# Nanobody mutations at the surface of a transglycosylase SLT domain protein

The target is a transglycosylase SLT domain-containing protein from Rhodospirillaceae bacterium TMED167. Its site combines a helical surface, bearing aromatic and charged side chains, with an adjoining loop. The binder is a 113-residue nanobody. All structures and binding effects described here are computed, and none is measured.

Target sequence: MAPDARQLRELVIKPALSEIELWSPAAEELVLGTAIIESRLSFIKQLGRGPALGLWQIEPDTHRDVYQNFLEYREGLYDQVMSLSAPGQTFEENLTSNMQYGAAICRLC

Starting nanobody: QVQLQESGGGLVQPGGSLRLSCAASGTEIAKNLMGWYRQAPGKERELVASITTKDRTKYAESVEGRFTISRDNVKNTLYLQMNSLKPEDTAMYYCRDQFDNSWGQGTQVTVSS

The two are predicted to dock like this:
């Protein structure tokens, strides 16, 4: 069953963007709209052969680039994003199945 | 093909030390966000130490001050120095690229008297 868009906004997107201190009404709408466009809120792994992951359909190379070219230079933001991650899961696992983490990464793209 | 080979585990008494090694091929450890994970029987896998491409390190609270992650970019090898070992550190230890979800066999660390 696909997540409800209102619940996704209130229970996932808003808390995640607030945790990393990058929430705004515009950012929230962009992140929600991206999830709708990219996954239709109905799948968490790219259908077919592509590598994109999660409700925001973020490719592994893009995900790695966010860390290597941005987050590694922003220690505070890095720690805020890591606070959303599940202990013991890899970044790929978090991007696929941890919706708050995925919303935060989407915001930084 | 990326391959990571862990070694250096063994049986040690509480308070002892071990140094784990992870030799890499098919990838450059210096260009990846690397970590050491552990899993005890019946427990969830946990990240115990990580190192960024800029050499910034982070540790799980349970090992901070006792474990040190490092790397040698010439040897393309990741290390975990484990001091003041406790029975609770008994686990299979794995090195991984934090973006990769493929797991090898790991190296066993057993801490008992």
């Amino acid at each position: 069953m696909a997540p409800d868009a209102r619940q996704l906004r209130e229970l996932v997107i808003k808390p995640a963007l607030s945790e990393i201190e990058l929430w705004s009404p515009a950012a929230e709408e962009l992140v929600l709209g991206t999830a709708i466009i990219e996954s239709r809120l109905s799948f968490i792994k790219q259908l077919g052969r592509g590598p994109a992951l999660g409700l925001w359909q973020i490719e592994p190379d893009t995900h790695r680039d966010v860390y290597q070219n941005f987050l590694e230079y922003r220690e505070g933001l890095y720690d805020q994003v890591m606070s959303l991650s599940a202990p013991g899961q890899t970044f790929e696992e978090n991007l696929t199945s941890n919706m708050q983490y995925g919303a935060a990464i989407c915001r930084l793209c | 093909q990326v391959q990571l080979q862990e070694s250096g585990g063994g049986l040690v008494q509480p308070g002892g030390s071990l140094r784990l090694s992870c030799a890499a091929s098919g990838t450059e450890i210096a260009k990846n966000l690397m970590g050491w994970y552990r899993q005890a029987p019946g427990k969830e896998r946990e990240l115990v130490a990580s190192i960024t491409t800029k050499d910034r390190t982070k540790y799980a609270e349970s090992v901070e001050g006792r474990f040190t992650i490092s790397r040698d970019n010439v040897k393309n090898t990741l290390y975990l120095q484990m001091n003041s070992l406790k029975p609770e550190d008994t686990a299979m230890y794995y090195c991984r690229d934090q973006f990769d979800n493929s797991w090898g066999q790991g190296t066993q660390v057993t801490v008992s008297s």

Numbering is sequential along each chain and follows no antibody scheme. Every mutation is in the binder, and each design is built from the running best, initially the starting nanobody, and compared with it.

## CDR1 and CDR3 around target Phe91

Once leucine 33 to arginine and aspartate 100 to serine are introduced, the predicted interaction weakens greatly. Binder Leu33 lies against target Tyr67, Glu72 and Phe91, whereas Asp100 only grazes the target. The variant has no reliable pose, but a charge may be poorly tolerated beside these rings.

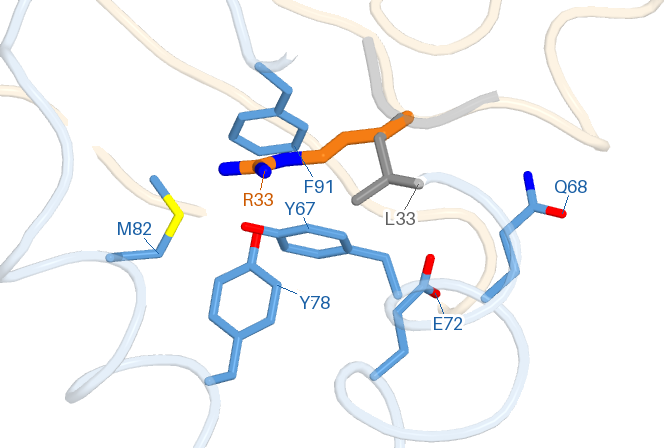
Leucine 33 (gray) to arginine (orange), overlaid on the earlier pose, with target Tyr67, Glu72 and Phe91 (blue). Here and below, any dashes link polar atoms that lie close in one sampled model; the text goes by what most predictions agree on, which may be fewer bonds.

Pairing leucine 33 to arginine with glutamine 98 to tyrosine leaves the nanobody a weaker predicted binder. Binder Gln98 originally rests on target Phe91, and their backbones share a hydrogen bond. The new contacts are uncertain, and Arg33, common to both designs, is a plausible cause.

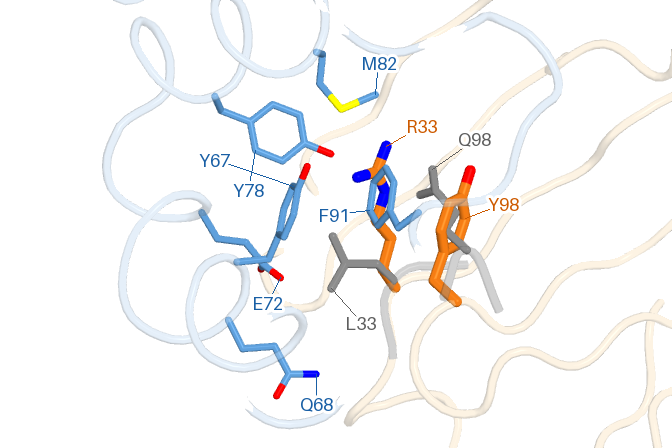
Leucine 33 to arginine and glutamine 98 to tyrosine, overlaid on the earlier pose, with target Tyr67 and Phe91.

For predicted binding, phenylalanine 99 to asparagine with asparagine 101 to glycine is highly detrimental. Binder Phe99 contacts target His63, Arg64, Tyr67 and Phe91, while Asn101 meets target Glu93. Smaller residues probably give up packing, although no dependable pose confirms this.

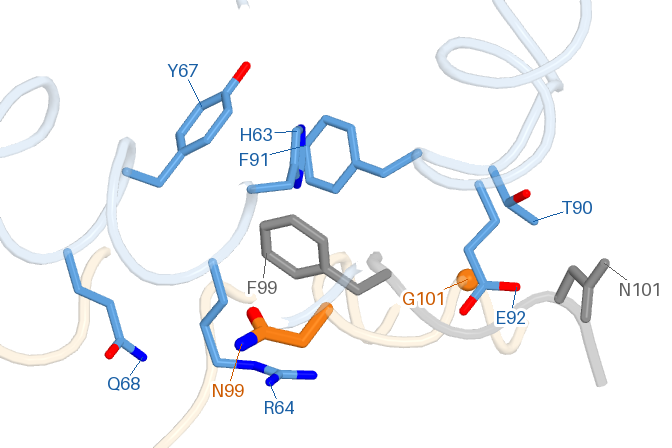
Phenylalanine 99 to asparagine and asparagine 101 to glycine, with target Arg64, Tyr67 and Phe91.

The variant with isoleucine 29 to valine and glutamine 98 to methionine is expected to bind more tightly than the running best. Position 29 makes no lasting target contact in either form. Binder Met98 stays against target Phe91 but loses the backbone hydrogen bond; its nonpolar side chain may suit the ring better than an amide. Both mutations carry forward.

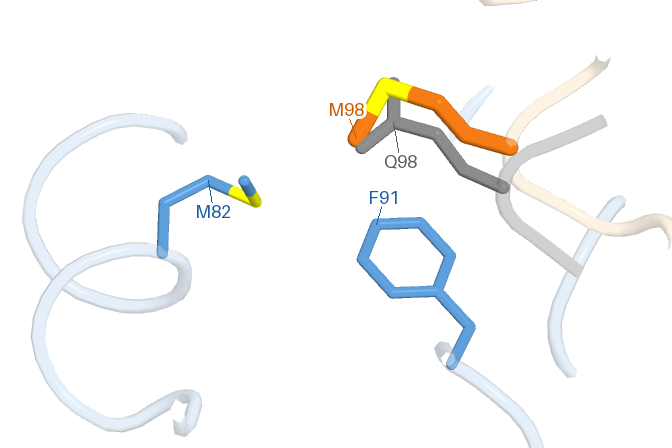
Glutamine 98 to methionine, with target Met82 and Phe91.

## The binding loops across the helical face

Leucine 33 to isoleucine with lysine 58 to arginine appears to boost computed binding, and both are kept. Binder Leu33 by now touches only target Phe91, whereas Ile33 also reaches Tyr67 and Glu72. Binder Arg58 preserves the salt bridge to target Asp79 and adds packing on Tyr78 and Met82, as suits a broad, flat guanidinium group. Binder Tyr37 and Met98 also gain hydrogen bonds to the target backbone. Either mutation could be responsible.

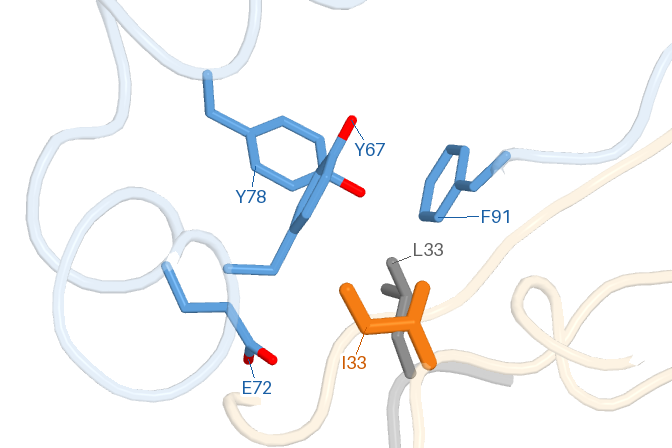
Leucine 33 to isoleucine, with target Tyr67, Glu72 and Phe91.

With asparagine 32 to aspartate, isoleucine 33 to tyrosine, methionine 98 to glycine and aspartate 100 to lysine, predicted binding goes down sharply. Binder Asn32 normally hydrogen-bonds to target Arg64, while Ile33 and Met98 both contact target Phe91. Crowding at 33 and a gap at 98 are possible explanations, but the variant cannot be placed reliably.

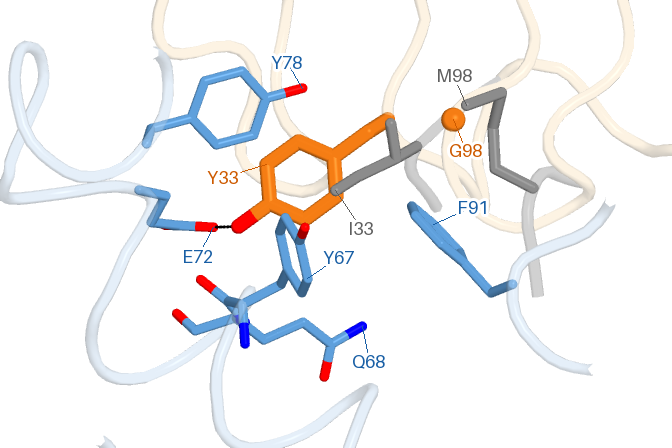
Isoleucine 33 to tyrosine and methionine 98 to glycine, with target Tyr67 and Phe91.

Once threonine 52 to valine and aspartate 97 to serine are introduced, the modelled interaction weakens greatly and its geometry becomes uncertain. Binder Thr52 sits against target Tyr78, and Asp97 forms a salt bridge with target Arg64. Losing either the hydroxyl at 52 or the charge at 97 could matter.

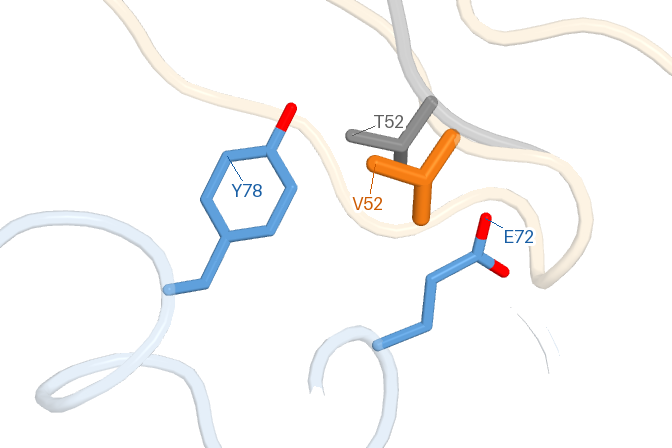
Threonine 52 to valine, with target Glu72 and Tyr78.

Together, asparagine 32 to threonine, threonine 52 to asparagine, lysine 54 to arginine and phenylalanine 99 to tyrosine leave the nanobody a much stronger predicted binder. Binder Asn52 and Arg54 add packing on target Glu72, Arg56 reaches target Tyr78, and Arg58 hydrogen-bonds to target Ser83. Against this, binder positions 32, 37, 54 and 98 lose hydrogen bonds, Asp97 loses its salt bridge, and Tyr99 contacts only target Arg64 and Phe91. A better-seated CDR2 may outweigh those losses, though no single mutation can be credited. All four enter the running best.

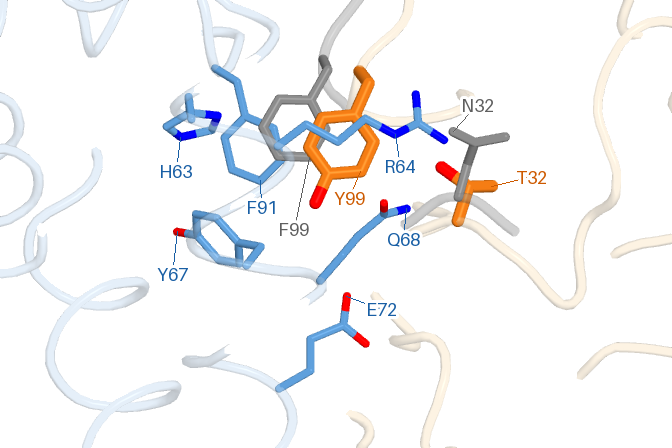
Phenylalanine 99 to tyrosine and asparagine 32 to threonine, with target Arg64, Tyr67 and Phe91.

## Binder position 99 and the surface around target Tyr78

For computed binding, serine 50 to arginine with tyrosine 99 to phenylalanine is highly detrimental. Binder Ser50 only brushes target Met82, whereas Arg50 lies against Met82 and Tyr78 and hydrogen-bonds to the latter. Binder Phe99 regains target His63 and Tyr67. However, binder Arg58 loses its packing on target Tyr78 and Met82, suggesting that the arginines compete for one surface.

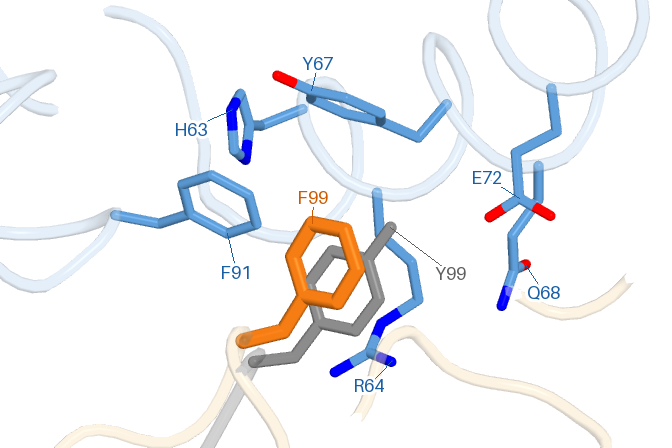
Tyrosine 99 to phenylalanine, with target His63, Arg64, Tyr67 and Phe91.

The variant with asparagine 52 to leucine and tyrosine 99 to phenylalanine is expected to bind far less tightly than the running best. Binder Leu52 keeps target Glu72 and Tyr78, and Phe99 again contacts more of the site. Yet binder Ile33, Arg54 and Arg56 lose packing on target Phe91, Glu72 and Tyr78 respectively, which may reflect a shifted fit.

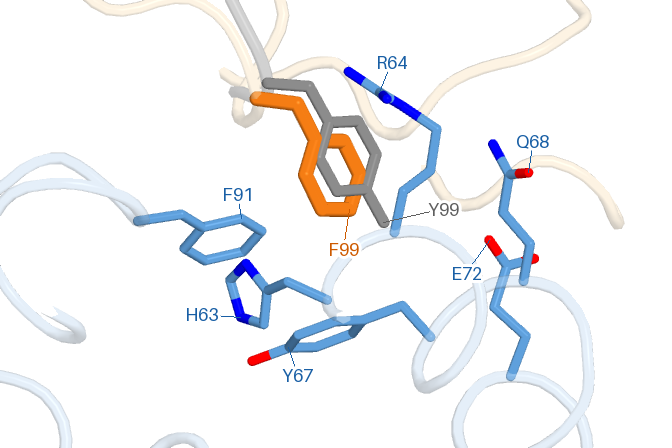
Tyrosine 99 to phenylalanine, with target Arg64, Tyr67 and Phe91.

Combining alanine 30 to serine, isoleucine 33 to leucine, asparagine 52 to leucine and tyrosine 99 to phenylalanine appears to compromise modelled binding severely. Position 30 has no stable contact either way, and binder Leu33 misses target Glu72. Binder Arg56 loses target Tyr78 and Asp79, and Leu47 loses its backbone hydrogen bond to target Pro87. Modest substitutions seem able to disturb contacts well beyond their own.

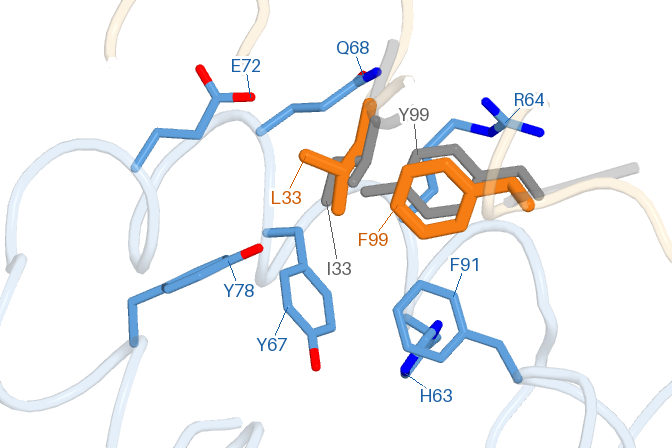
Tyrosine 99 to phenylalanine and isoleucine 33 to leucine, with target Tyr67, Glu72 and Phe91.

## The target's acidic patch and Arg64

With isoleucine 33 to leucine, arginine 54 to tyrosine, arginine 58 to tyrosine and methionine 98 to phenylalanine, predicted binding falls steeply. Binder Arg54 lies along target Glu72 and Tyr73, and Arg58 pairs with target Asp79. The variant's pose is unresolved, but trading positive charges for rigid rings probably suits this acidic surface poorly.

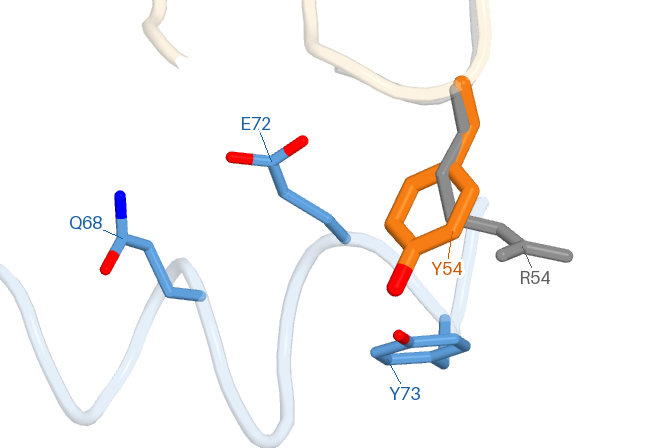
Arginine 54 to tyrosine, overlaid on the earlier pose, with target Glu72 and Tyr73.

Once threonine 32 to valine and tyrosine 99 to isoleucine are introduced, the computed interaction weakens greatly, leaving no trustworthy pose. Binder Thr32 hardly reaches target Arg64, whereas Tyr99 rests on target Arg64 and Phe91. The lost ring is the likelier cause, since a branched aliphatic side chain offers no comparable flat face.

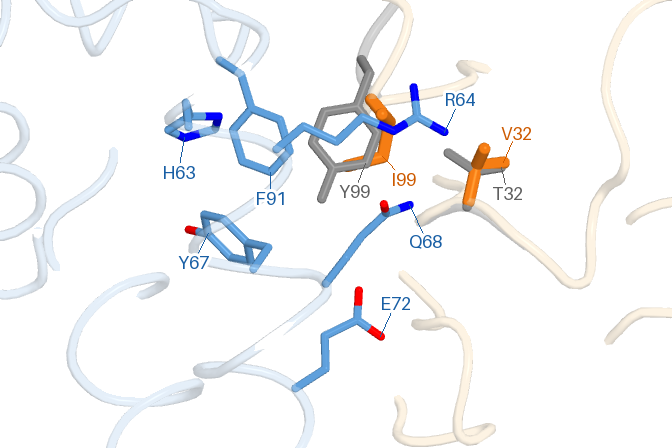
Tyrosine 99 to isoleucine and threonine 32 to valine, overlaid on the earlier pose, with target Arg64 and Phe91.

Asparagine 52 to alanine, arginine 54 to tyrosine, arginine 58 to lysine and tyrosine 99 to arginine together leave a far weaker predicted binder. The replaced CDR2 residues cover target Glu72, Tyr73, Tyr78 and Asp79, and binder Arg99 could bring a like charge near target Arg64. Without a credible pose, these effects remain conjecture.

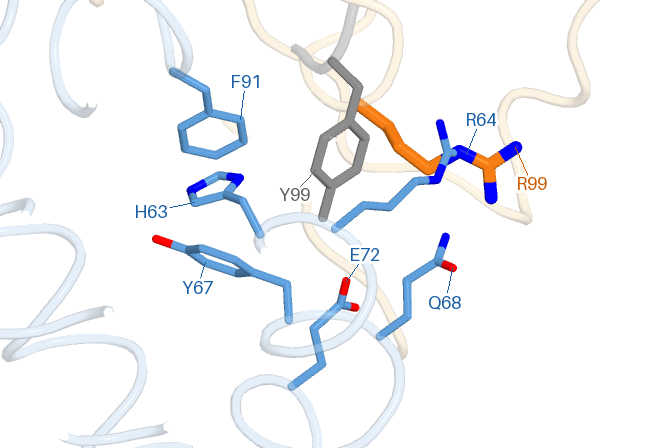
Tyrosine 99 to arginine, overlaid on the earlier pose, with target Arg64 and Phe91.

For predicted binding, threonine 32 to glutamate with arginine 58 to lysine is highly detrimental. Binder Glu32 turns a marginal contact with target Arg64 into a salt bridge. Binder Lys58 still pairs with target Asp79 but gives up Tyr78, Met82 and Ser83, and binder Ile33, Leu47 and Arg56 also lose contacts. Arginine at 58 seems to supply more than charge.

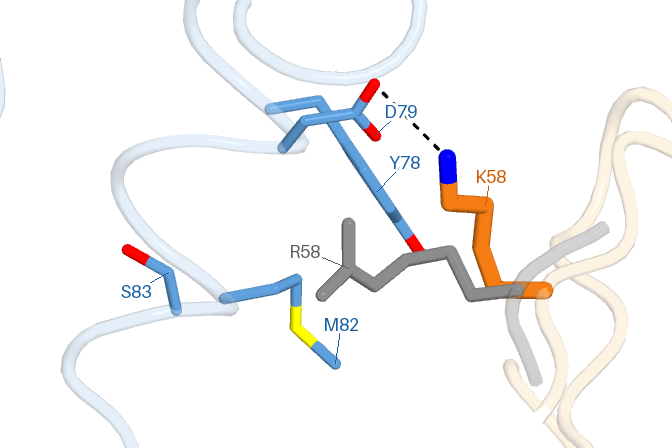
Arginine 58 to lysine, with target Tyr78, Asp79, Met82 and Ser83.

## The aromatic centre and its polar edges

The variant with isoleucine 33 to methionine and tyrosine 99 to phenylalanine is expected to bind about as tightly as the running best, which stays unchanged. Binder Met33 keeps target Tyr67 and Phe91 and exchanges Glu72 for Tyr78 and Met82, while binder Phe99 adds target His63 and Tyr67. Either the tyrosine hydroxyl matters little or methionine compensates for its loss.

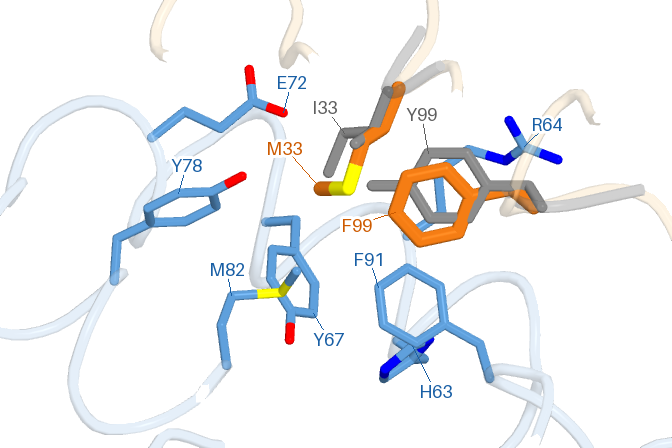
Tyrosine 99 to phenylalanine and isoleucine 33 to methionine, with target Tyr67, Tyr78, Met82 and Phe91.

Combining arginine 54 to valine, arginine 56 to lysine, arginine 96 to leucine and tyrosine 99 to arginine appears to compromise computed binding severely. Binder Arg56 ordinarily forms salt bridges with target Glu75 and Asp79, and Arg96 touches target Thr90. No reliable complex emerges; weakened CDR2 contacts and repulsion between binder Arg99 and target Arg64 are both plausible.

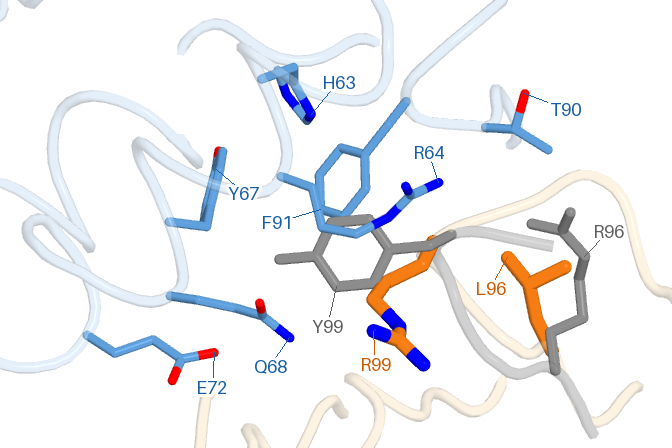
Tyrosine 99 to arginine and arginine 96 to leucine, with target Arg64, Thr90 and Phe91.

With arginine 56 to leucine and asparagine 101 to histidine, predicted binding goes down. Binder Leu56 stays against target Glu75 and Tyr78 but cannot form the salt bridges. Binder His101 loses the hydrogen bond to target Glu92, and Trp103 leaves target Thr90. The retained packing apparently does not make up for these losses.

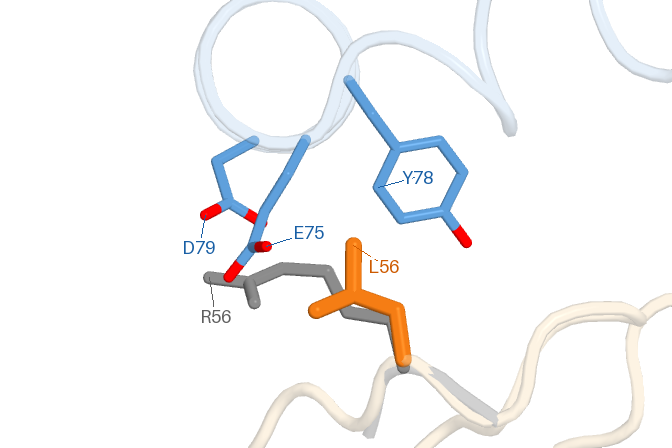
Arginine 56 to leucine, with target Glu75, Tyr78 and Asp79.

Once arginine 96 to phenylalanine and tyrosine 99 to glutamate are introduced, the modelled interaction weakens greatly. Binder Phe96 still touches target Thr90. Binder Glu99 gains a salt bridge to target Arg64 and a hydrogen bond to Gln68, but loses Phe91 and approaches the like-charged Glu72. Binder Asn101 also loses its hydrogen bond to target Glu92. Repulsion and lost aromatic packing may outweigh the new bonds.

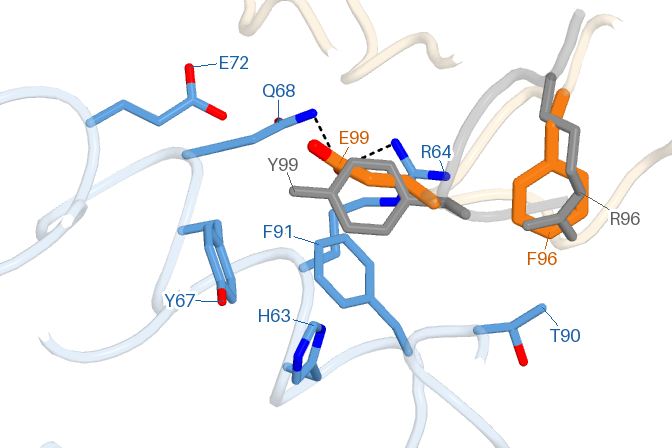
Tyrosine 99 to glutamate and arginine 96 to phenylalanine, with target Arg64, Glu72, Thr90 and Phe91.

## The whole interface

The best design overall is the one that introduces Thr32, Asn52, Arg54 and Tyr99 into a binder already carrying Val29, Ile33, Arg58 and Met98. It is predicted to bind far better than the starting nanobody, with a confidently modelled interface.

Final nanobody: QVQLQESGGGLVQPGGSLRLSCAASGTEVAKTIMGWYRQAPGKERELVASINTRDRTRYAESVEGRFTISRDNVKNTLYLQMNSLKPEDTAMYYCRDMYDNSWGQGTQVTVSS

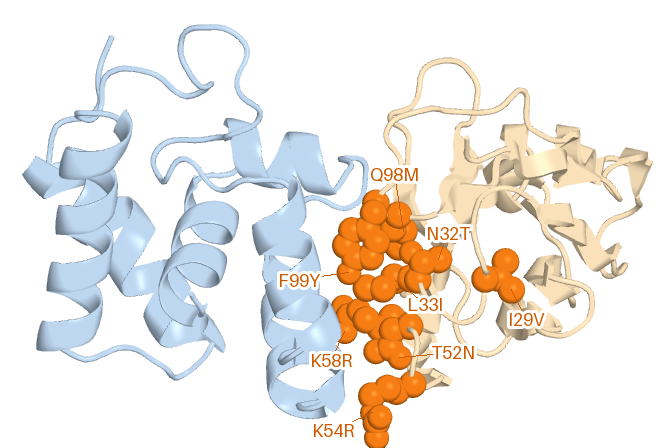
The final complex, with the target pale blue, the binder pale orange and side chains that differ from the start as orange spheres.

The predictions favor a nonpolar cluster around target Tyr67 and Phe91: isoleucine or possibly methionine at binder position 33, methionine at 98, and an aromatic ring at 99. Beside it, they favor a polar, positively charged CDR2. Binder Asn52, Thr53 and Arg54 cover target Glu72, while Arg56 and Arg58 combine salt bridges to the acidic patch with packing on target Tyr78. Hydrogen bonds from the binder's Lys31 and Leu47 backbones and from Asn101 reach target Gln68, Pro87 and Glu92 respectively.

The predictions disfavor designs with arginine or tyrosine at binder position 33, a nonaromatic residue at 99, an aliphatic residue at 52, arginine at 50, or replacements for the CDR2 arginines. A new salt bridge to target Arg64 does not rescue designs that lose packing elsewhere. Because every design changes several residues, these preferences are inferred from combinations of mutations.